The target was an SCP2 domain-containing protein from Bacillaceae.

Target sequence: MVDLIKAWLDEVNRKQAVRLLLKGVLFSFSVKTEQNVHTVKIENGLIFLYEEGNPPSLVKWIEAQNDVLQSILTGERKLREAVKERTAATTCTLRELLLLESLFFLAKPDITNANFTCKT

Starting minibinder sequence: QNKEIQIFLVKIMFEELLRFVDENGNVDDDDIDEMYNLYIKLAQMVENGTVDVKEIVKEFFKFVKRIAKKQ

The predicted pose of the binder on its target:
């Protein structure tokens, strides 16, 4: 999961149109799985993984099983649809979901790399 | 090349979508999806280096104006 998130973050930061969507945005959110929590921060036109210390106490979150999150991160499933179907739960507002869904659709990581699926 | 202007248009369309969502509490999900799909299509065209994006920008703002009159 974390390798997929890192690949996604790299794609977001690489794409000019996507990075402009982040301009003036200050937003943090946690991606919660059955095993792990990963906190992501959007600041100063960049998006990155928050790897040290405790996340802020009021961080928004998205929670789902690993396979559902993988389908969302690769753009195979709309984030808003997963929330409606209750295969994902979130504290994000509609505005925040629209932003995140944009990042997932526009910055799809290359999932043909078997390393994402071979970690088991 | 005008890529910087095209990228700025992507942000403007997204901000207009968000403003529409904020100002219209009873927004139809289908209308949100149509605006969103046009915005995503523009963003993908800009990332792929497509030169002519004027028609999709016009369609987006025509759609926004039409829906705003219904509210």
């Amino acid at each position: 999961m974390v390798d997929l998130i890192k690949a996604w973050l790299d794609e977001v930061n690489r794409k000019q149109a996507v990075r402009l969507l982040l301009k003036g945005v200050l937003f943090s959110f946690s991606v919660k799985t059955e095993q792990n929590v990963h906190t992501v921060k959007i600041e100063n036109g960049l998006i990155f993984l928050y790897e040290e210390g405790n996340p802020p106490s009021l961080v928004k979150w998205i929670e789902a099983q690993n396979d559902v999150l993988q389908s969302i991160l690769t753009g195979e499933r709309k984030l808003r649809e997963a929330v409606k179907e209750r295969t994902a739960a979130t504290t994000c507002t509609l505005r925040e979901l629209l932003l995140l869904e944009s990042l997932f659709f526009l910055a799809k990581p290359d999932i043909t790399n078997a390393n994402f699926t071979c970690k088991t | 090349q005008n890529k910087e202007i095209q990228i700025f248009l992507v942000k403007i369309m997204f901000e207009e979508l968000l403003r529409f969502v904020d100002e219209n509490g009873n927004v139809d999900d289908d209308d949100i999806d149509e605006m969103y799909n046009l915005y995503i299509k523009l963003a993908q065209m800009v990332e792929n280096g497509t030169v002519d994006v004027k028609e999709i920008v016009k369609e987006f703002f025509k759609f926004v104006k039409r829906i705003a009159k219904k509210q």

All structures and binding effects described here were predicted by computation, not measured in a laboratory.

## Variant 1

Next to the starting design, the first parent, the p.Ile7Tyr/p.Ala43His/p.Val46Trp variant was predicted to bind far worse. Binder Ile7 had rested against target Gln16, Ala17 and Leu20, whereas Tyr7 kept only Leu20. His43 and Trp46 both reached target Ala17, but binder Lys11 and Tyr39 lost their hydrogen bonds to the target. The added bulk may have shifted the helices.

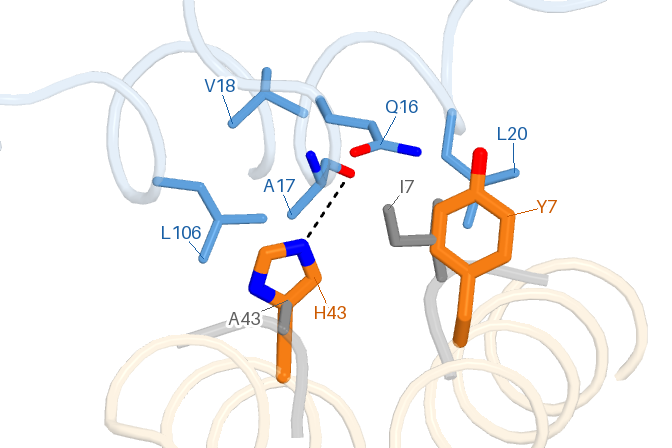
Replacements p.Ile7Tyr/p.Ala43His, with old side chains in gray, new ones in orange, and target Gln16, Ala17, Leu20 and Leu106 in blue. These views use one predicted model apiece and draw its polar contacts as dashes; the text follows the consensus of the predictions, so the two can differ.

## Variant 2

The set p.Phe14Ile/p.Asp33Gln fell far below the parent in predicted binding. Binder Phe14 had nestled among target Leu21, Leu98 and Leu99, and Asp33 had formed a salt bridge with target Arg80. The variant could not be placed reliably; losing the ring, the charge or both could have been responsible.

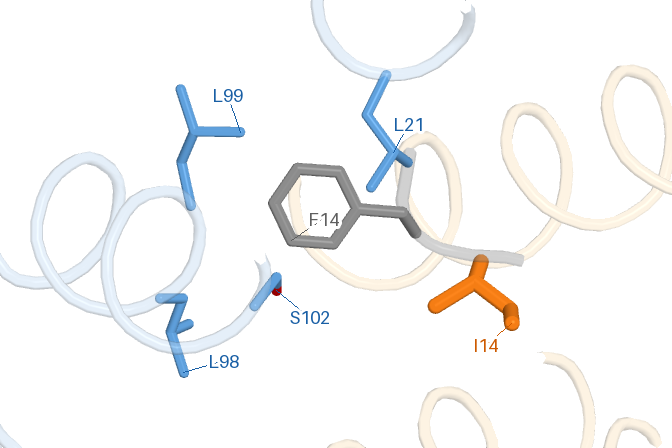
Replacement p.Phe14Ile, overlaid on the parent's pose, with target Leu21, Leu98 and Leu99.

## Variant 3

With p.Val10Ile/p.Lys11Arg, the modelled binder appeared to bind less tightly than the parent. Binder Lys11 had lain against target Leu20 and hydrogen-bonded to its backbone. Arg11 only brushed that region, and Ile10 made no lasting contact. Keeping the positive charge had not preserved the hydrogen bond.

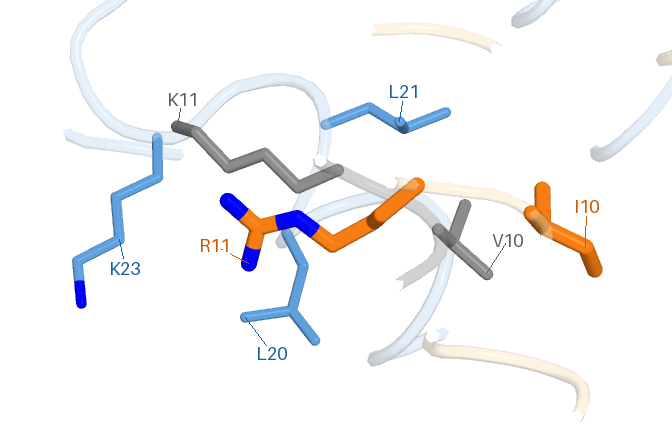
Replacements p.Val10Ile/p.Lys11Arg near target Leu20, Leu21 and Lys23.

## Variant 4

What p.Leu17Phe/p.Asp22Tyr/p.Asp29Ala produced was much weaker predicted binding than the parent's. Binder Asp22 and Asp29 had paired with target Arg95 and Lys84, while Leu17 had grazed target Leu98. No dependable complex emerged, plausibly because both acids facing this basic patch were gone.

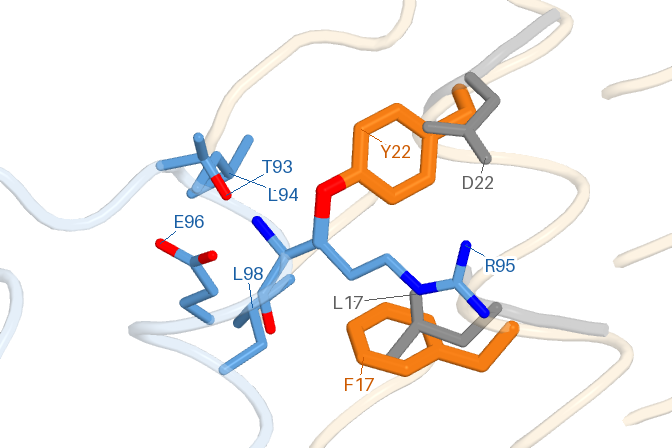
Replacements p.Leu17Phe/p.Asp22Tyr with target Leu94, Arg95 and Leu98.

## Variant 5

Given p.Lys11Arg/p.Tyr36Arg/p.Ala43Leu, predicted binding dropped far below the parent's. Binder Tyr36 had fitted against target Leu98, Glu101 and Phe105 and hydrogen-bonded to Glu101 and Ser102. A flexible, charged arginine probably replaced that ring poorly, although the uncertain structure and accompanying replacements left the cause open.

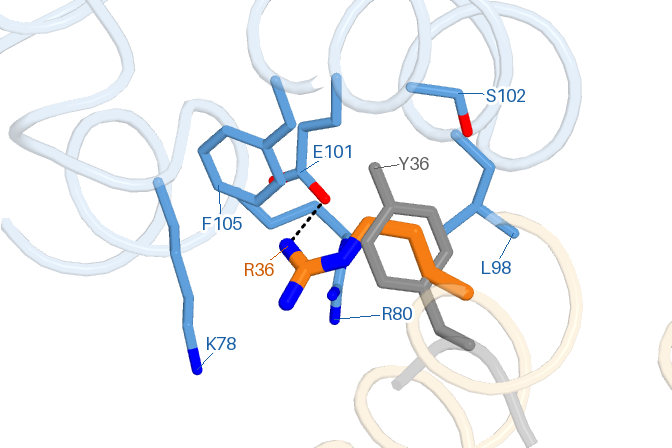
Replacement p.Tyr36Arg among target Leu98, Glu101, Ser102 and Phe105.

## Variant 6

Next to the parent, the p.Phe14Tyr/p.Asp33Trp/p.Tyr36Thr variant was predicted to bind far worse. It added a hydroxyl where binder Phe14 had met the target's leucines, removed the acid facing target Arg80, and took the ring from binder position 36. Any could have hurt, and the model settled on no clear arrangement.

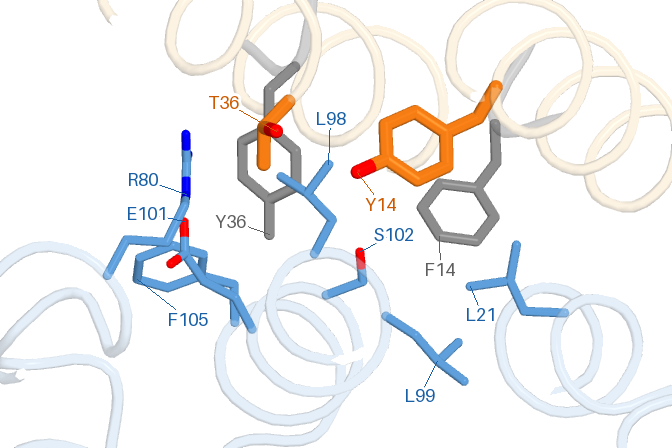
Replacements p.Phe14Tyr/p.Tyr36Thr, overlaid on the parent's pose, with target Leu21, Leu98, Leu99 and Phe105.

## Variant 7

The pair p.Tyr36Val/p.Glu47Tyr greatly underperformed the parent in the prediction. Binder Glu47 had touched target Lys15 and hydrogen-bonded to the Ala17 backbone. The new contacts could not be trusted, but valine was probably too short to cover the surface that binder Tyr36 had occupied.

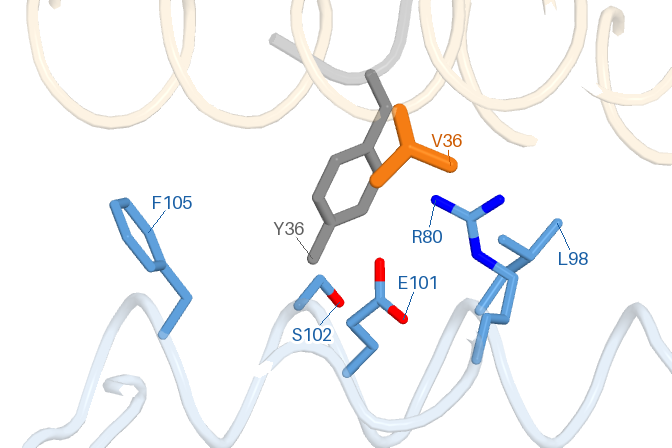
Replacement p.Tyr36Val facing target Leu98, Glu101 and Phe105.

## Variant 8

With p.Phe14Leu/p.Leu17Ile/p.Gln44Lys, the binder was predicted to hold much less tightly than the parent. Binder Leu14 only skimmed target Leu99, giving up phenylalanine's packing across the leucine cluster. Binder positions 17 and 44 remained marginal contacts. This suggested that position 14 needed size and shape as well as hydrophobicity.

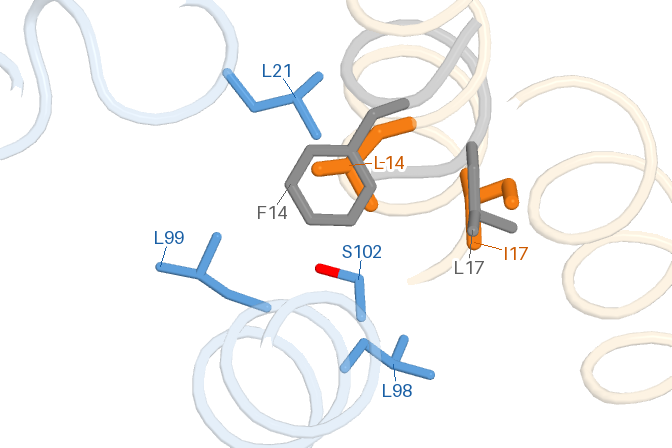
Replacements p.Phe14Leu/p.Leu17Ile beside target Leu21, Leu98 and Leu99.

## Variant 9

The replacements p.Leu17Arg/p.Val21Ser/p.Asn37Tyr produced far weaker computed binding than the parent's. Binder Val21 had covered target Leu94, while Leu17 and Asn37 had lightly touched target Leu98 and Lys78. No reliable placement was found; polar side chains may have suited the target's leucines poorly.

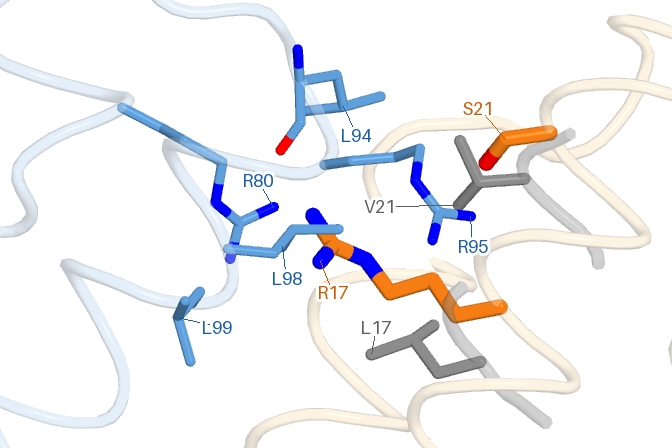
Replacements p.Leu17Arg/p.Val21Ser, overlaid on the parent's pose, with target Leu94, Arg95 and Leu98.

## Variant 10

Given p.Val10Leu/p.Leu18Glu/p.Val21Ile, predicted binding dropped relative to the parent. Binder Glu18 gained a salt bridge with target Arg95, but lost leucine's backbone hydrogen bond to that residue and its packing against target Leu98. Ile21 still met target Leu94, and Leu10 had no stable partner. The new charge pair apparently did not offset the losses, which included hydrogen bonds from binder Lys11 and Tyr36.

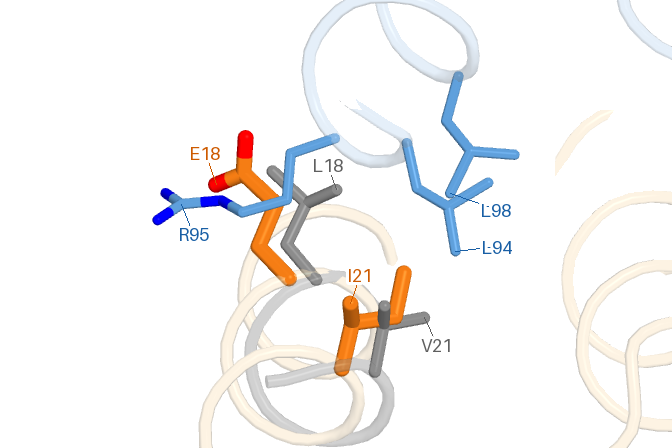
Replacements p.Leu18Glu/p.Val21Ile with target Leu94, Arg95 and Leu98.

## Variant 11

Beside the parent, the p.Lys11Tyr/p.Leu17Gly/p.Ile32Phe variant was predicted to bind far worse. It removed the lysine that had held target Leu20, put helix-weakening glycine into the binder's first helix, and enlarged a side chain near target Arg80, Leu94 and Leu98. Its position on the target was unresolved, and these effects could not be separated.

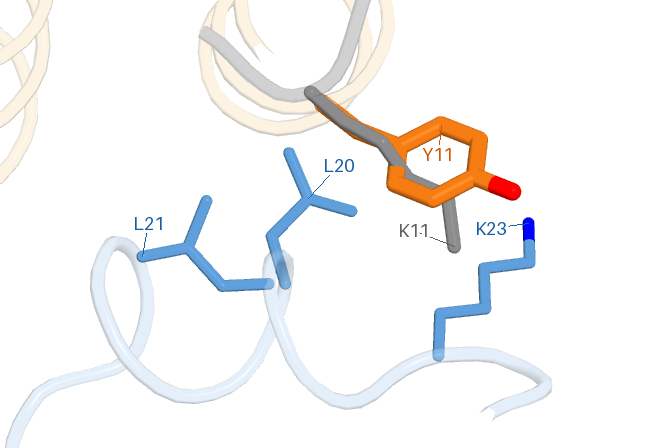
Replacement p.Lys11Tyr near target Leu20, Leu21 and Lys23.

## Variant 12

The set p.Asp22Trp/p.Asp33Trp/p.Tyr36Asp trailed the parent badly in predicted binding. The binder lost the acids that had paired with target Arg95 and Arg80, and its ring beside target Glu101 became a negative charge. Lost attraction and new repulsion were both plausible, though no trustworthy structure showed them.

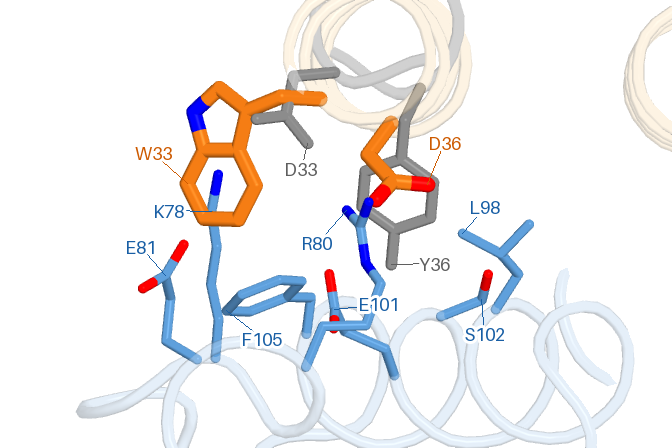
Replacements p.Asp33Trp/p.Tyr36Asp, overlaid on the parent's pose, with target Arg80, Glu101 and Phe105.

## Variant 13

With p.Lys3Arg/p.Tyr36Phe, the modelled binder appeared to bind more tightly, and it became the new parent. Binder Phe36 gave up tyrosine's hydrogen bonds but lay against target Leu98, Glu101, Ser102 and Phe105, suggesting that the ring mattered more than the hydroxyl. Arg3 hydrogen-bonded to target Gln16, which lysine had only grazed, and binder Asp33 gained a salt bridge with target Lys78. Neither replacement could be credited alone.

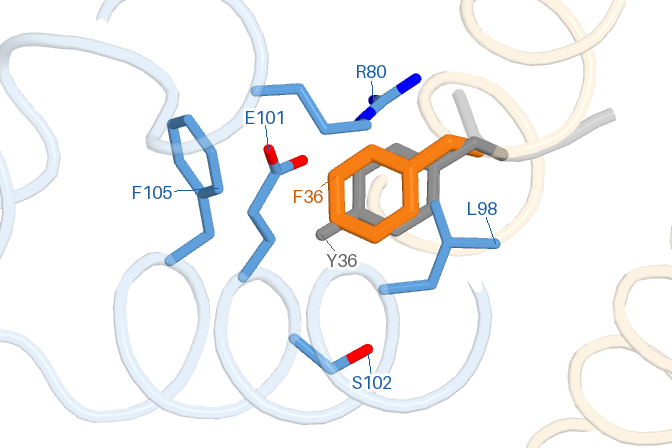
Replacement p.Tyr36Phe among target Leu98, Glu101, Ser102 and Phe105.

## Variant 14

What p.Phe8Trp/p.Glu47Lys produced was weaker predicted binding than the new parent's. Binder Lys47 hydrogen-bonded to the backbone of target Leu106 instead of Ala17, but brought its positive charge close to target Lys15, a likely source of repulsion. Trp8 lost phenylalanine's faint contact with target Leu20.

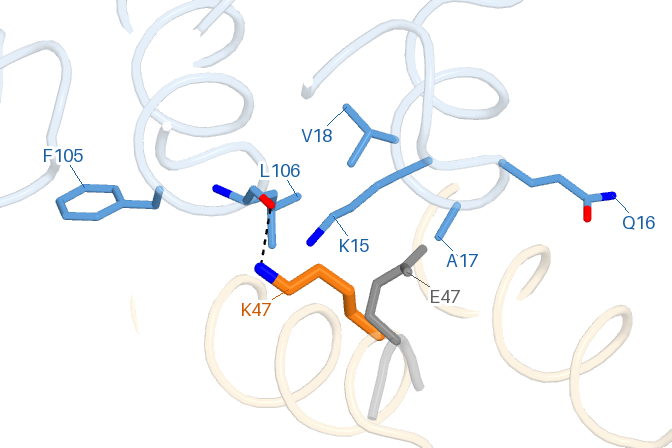
Replacement p.Glu47Lys with target Lys15, Ala17 and Leu106.

## Variant 15

Given p.Ile5Arg/p.Ile7Glu/p.Ala43Gly, predicted binding rose, and all three replacements passed into the next parent. Binder Glu7 retained target Gln16 and Ala17 but not Leu20, Gly43 scarcely reached target Leu106, and position 5 still had no lasting contact. Binder Phe36 gained packing with target Lys78, while Tyr39 lost it with target Leu21. These contacts did not readily explain the improvement.

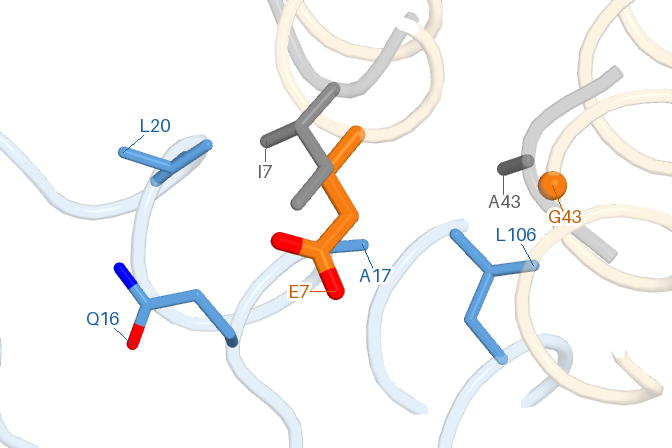
Replacements p.Ile7Glu/p.Ala43Gly with target Gln16, Ala17, Leu20 and Leu106.

## Variant 16

Next to the updated parent, the p.Phe36Val/p.Gln44Leu/p.Glu47Ile variant was predicted to bind far worse. Binder Phe36 had pressed against target Lys78, Glu101, Ser102 and Phe105, whereas Val36 made only glancing contacts. Leu44 and Ile47 both gained packing with target Leu106, which apparently could not compensate for the missing ring.

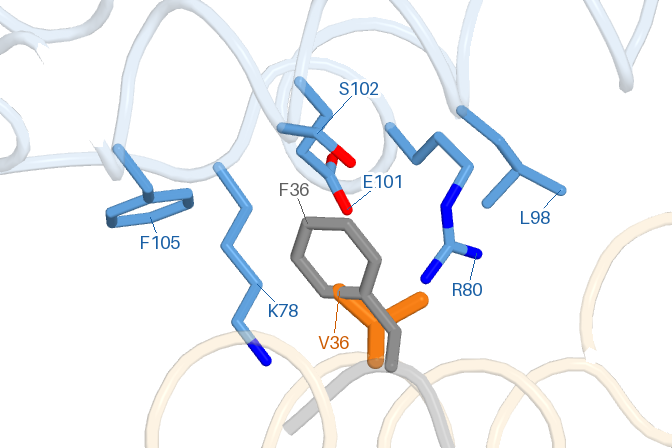
Replacement p.Phe36Val facing target Lys78, Leu98, Glu101 and Phe105.

## Variant 17

The set p.Glu7Asp/p.Asp29Tyr/p.Phe36Tyr greatly underperformed the parent in computed binding. The shorter binder Asp7 lost target Gln16, and Tyr29 forfeited the salt bridge with target Lys84. Tyr36 kept ring packing and hydrogen-bonded to the backbone of target Ser102. The decline could not be assigned to the restored hydroxyl alone.

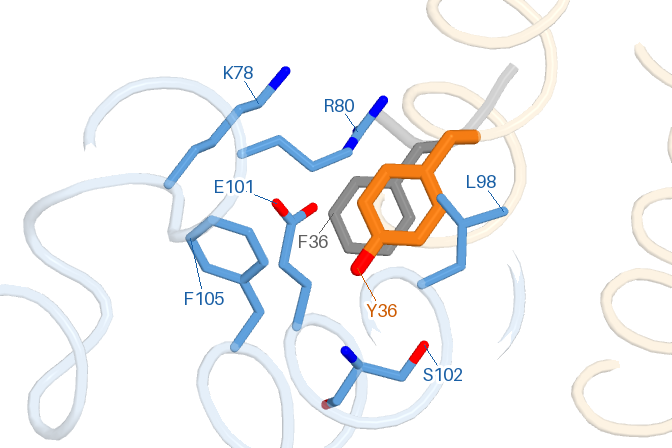
Replacement p.Phe36Tyr with target Leu98, Glu101, Ser102 and Phe105.

## Variant 18

With p.Phe14Lys/p.Asp29Tyr/p.Glu47Leu, the binder was predicted to hold less tightly than the parent. Binder Lys14 lost target Leu98 and Leu99 but stayed against Leu21 and hydrogen-bonded to its backbone. Tyr29 exchanged the salt bridge with target Lys84 for a hydrogen bond to target Arg80, and Leu47 touched target Lys15 and Leu106. These new contacts may have cushioned the loss.

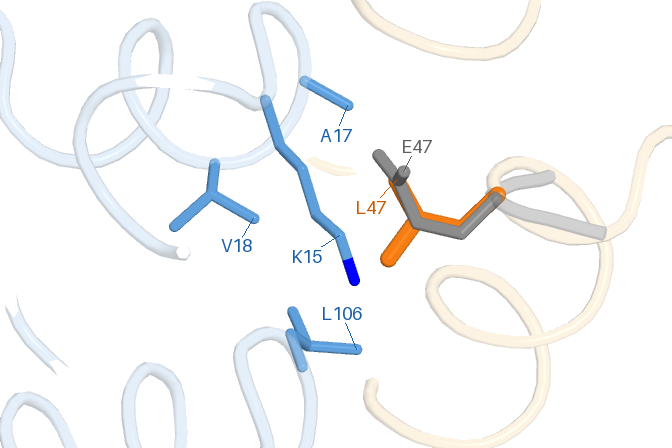
Replacement p.Glu47Leu near target Lys15, Ala17 and Leu106.

## Variant 19

What p.Gln6Val/p.Leu17Ile/p.Glu47Asn produced was tighter predicted binding than the parent's, and the replacements were kept. Binder Asn47 traded glutamate's packing against target Lys15 for a hydrogen bond to the backbone of target Leu106. Ile17 touched target Leu98 more lightly than leucine had, and position 6 remained without a steady partner. The new hydrogen bond may have helped, but its effect was not isolated.

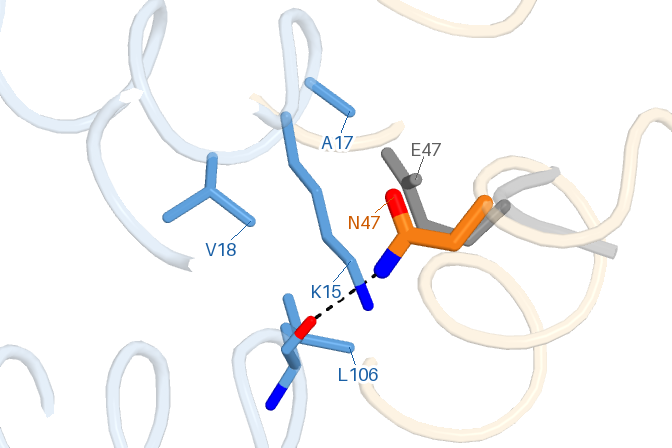
Replacement p.Glu47Asn near target Lys15, Ala17 and Leu106.

## The resulting design

Variant 19 was the best overall, with a confidently modelled interface and far better predicted binding than the start. It carried p.Lys3Arg/p.Ile5Arg/p.Gln6Val/p.Ile7Glu/p.Leu17Ile/p.Tyr36Phe/p.Ala43Gly/p.Glu47Asn.

Final sequence: QNRERVEFLVKIMFEEILRFVDENGNVDDDDIDEMFNLYIKLGQMVNNGTVDVKEIVKEFFKFVKRIAKKQ

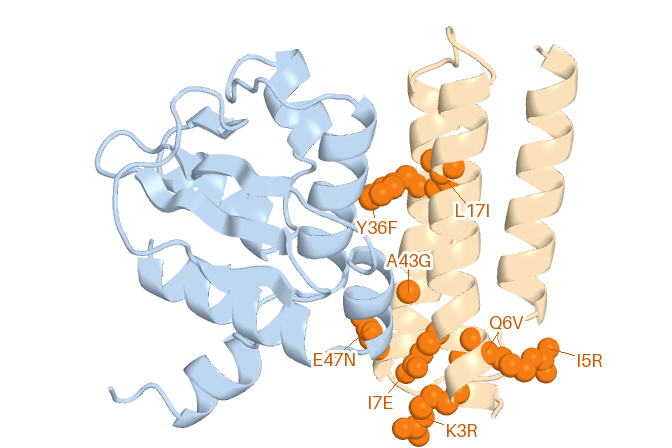
The whole final complex, with the target in pale blue, the binder in pale orange and side chains that differ from the start as orange spheres.

## What the target wanted

Because replacements always came in groups, the preference at each position remained an inference. The predictions favored a hydrophobic center built on binder Phe14, against target Leu21, Leu98 and Leu99, and binder Phe36, against target Leu98, Glu101 and Phe105. Aliphatic binder residues extended it, with Leu18 on target Arg95 and Leu98, Val21 on target Leu94, and Ile40 on target Phe105 and Leu106.

Around that center, they favored binder aspartates at 22, 29 and 33, facing target Arg95, Lys84 and the Lys78 and Arg80 pair, respectively. Binder Lys11, Asn37, Tyr39 and Asn47 supplied hydrogen bonds to target Leu20, Lys78, Ser102 and Leu106, and binder Glu7 lay against target Gln16 and Ala17.

The predictions disfavored binders that replaced Phe14 or Lys11, lost the ring at 36, gave up any of those aspartates, added bulk around position 43, or put a positive charge beside target Lys15.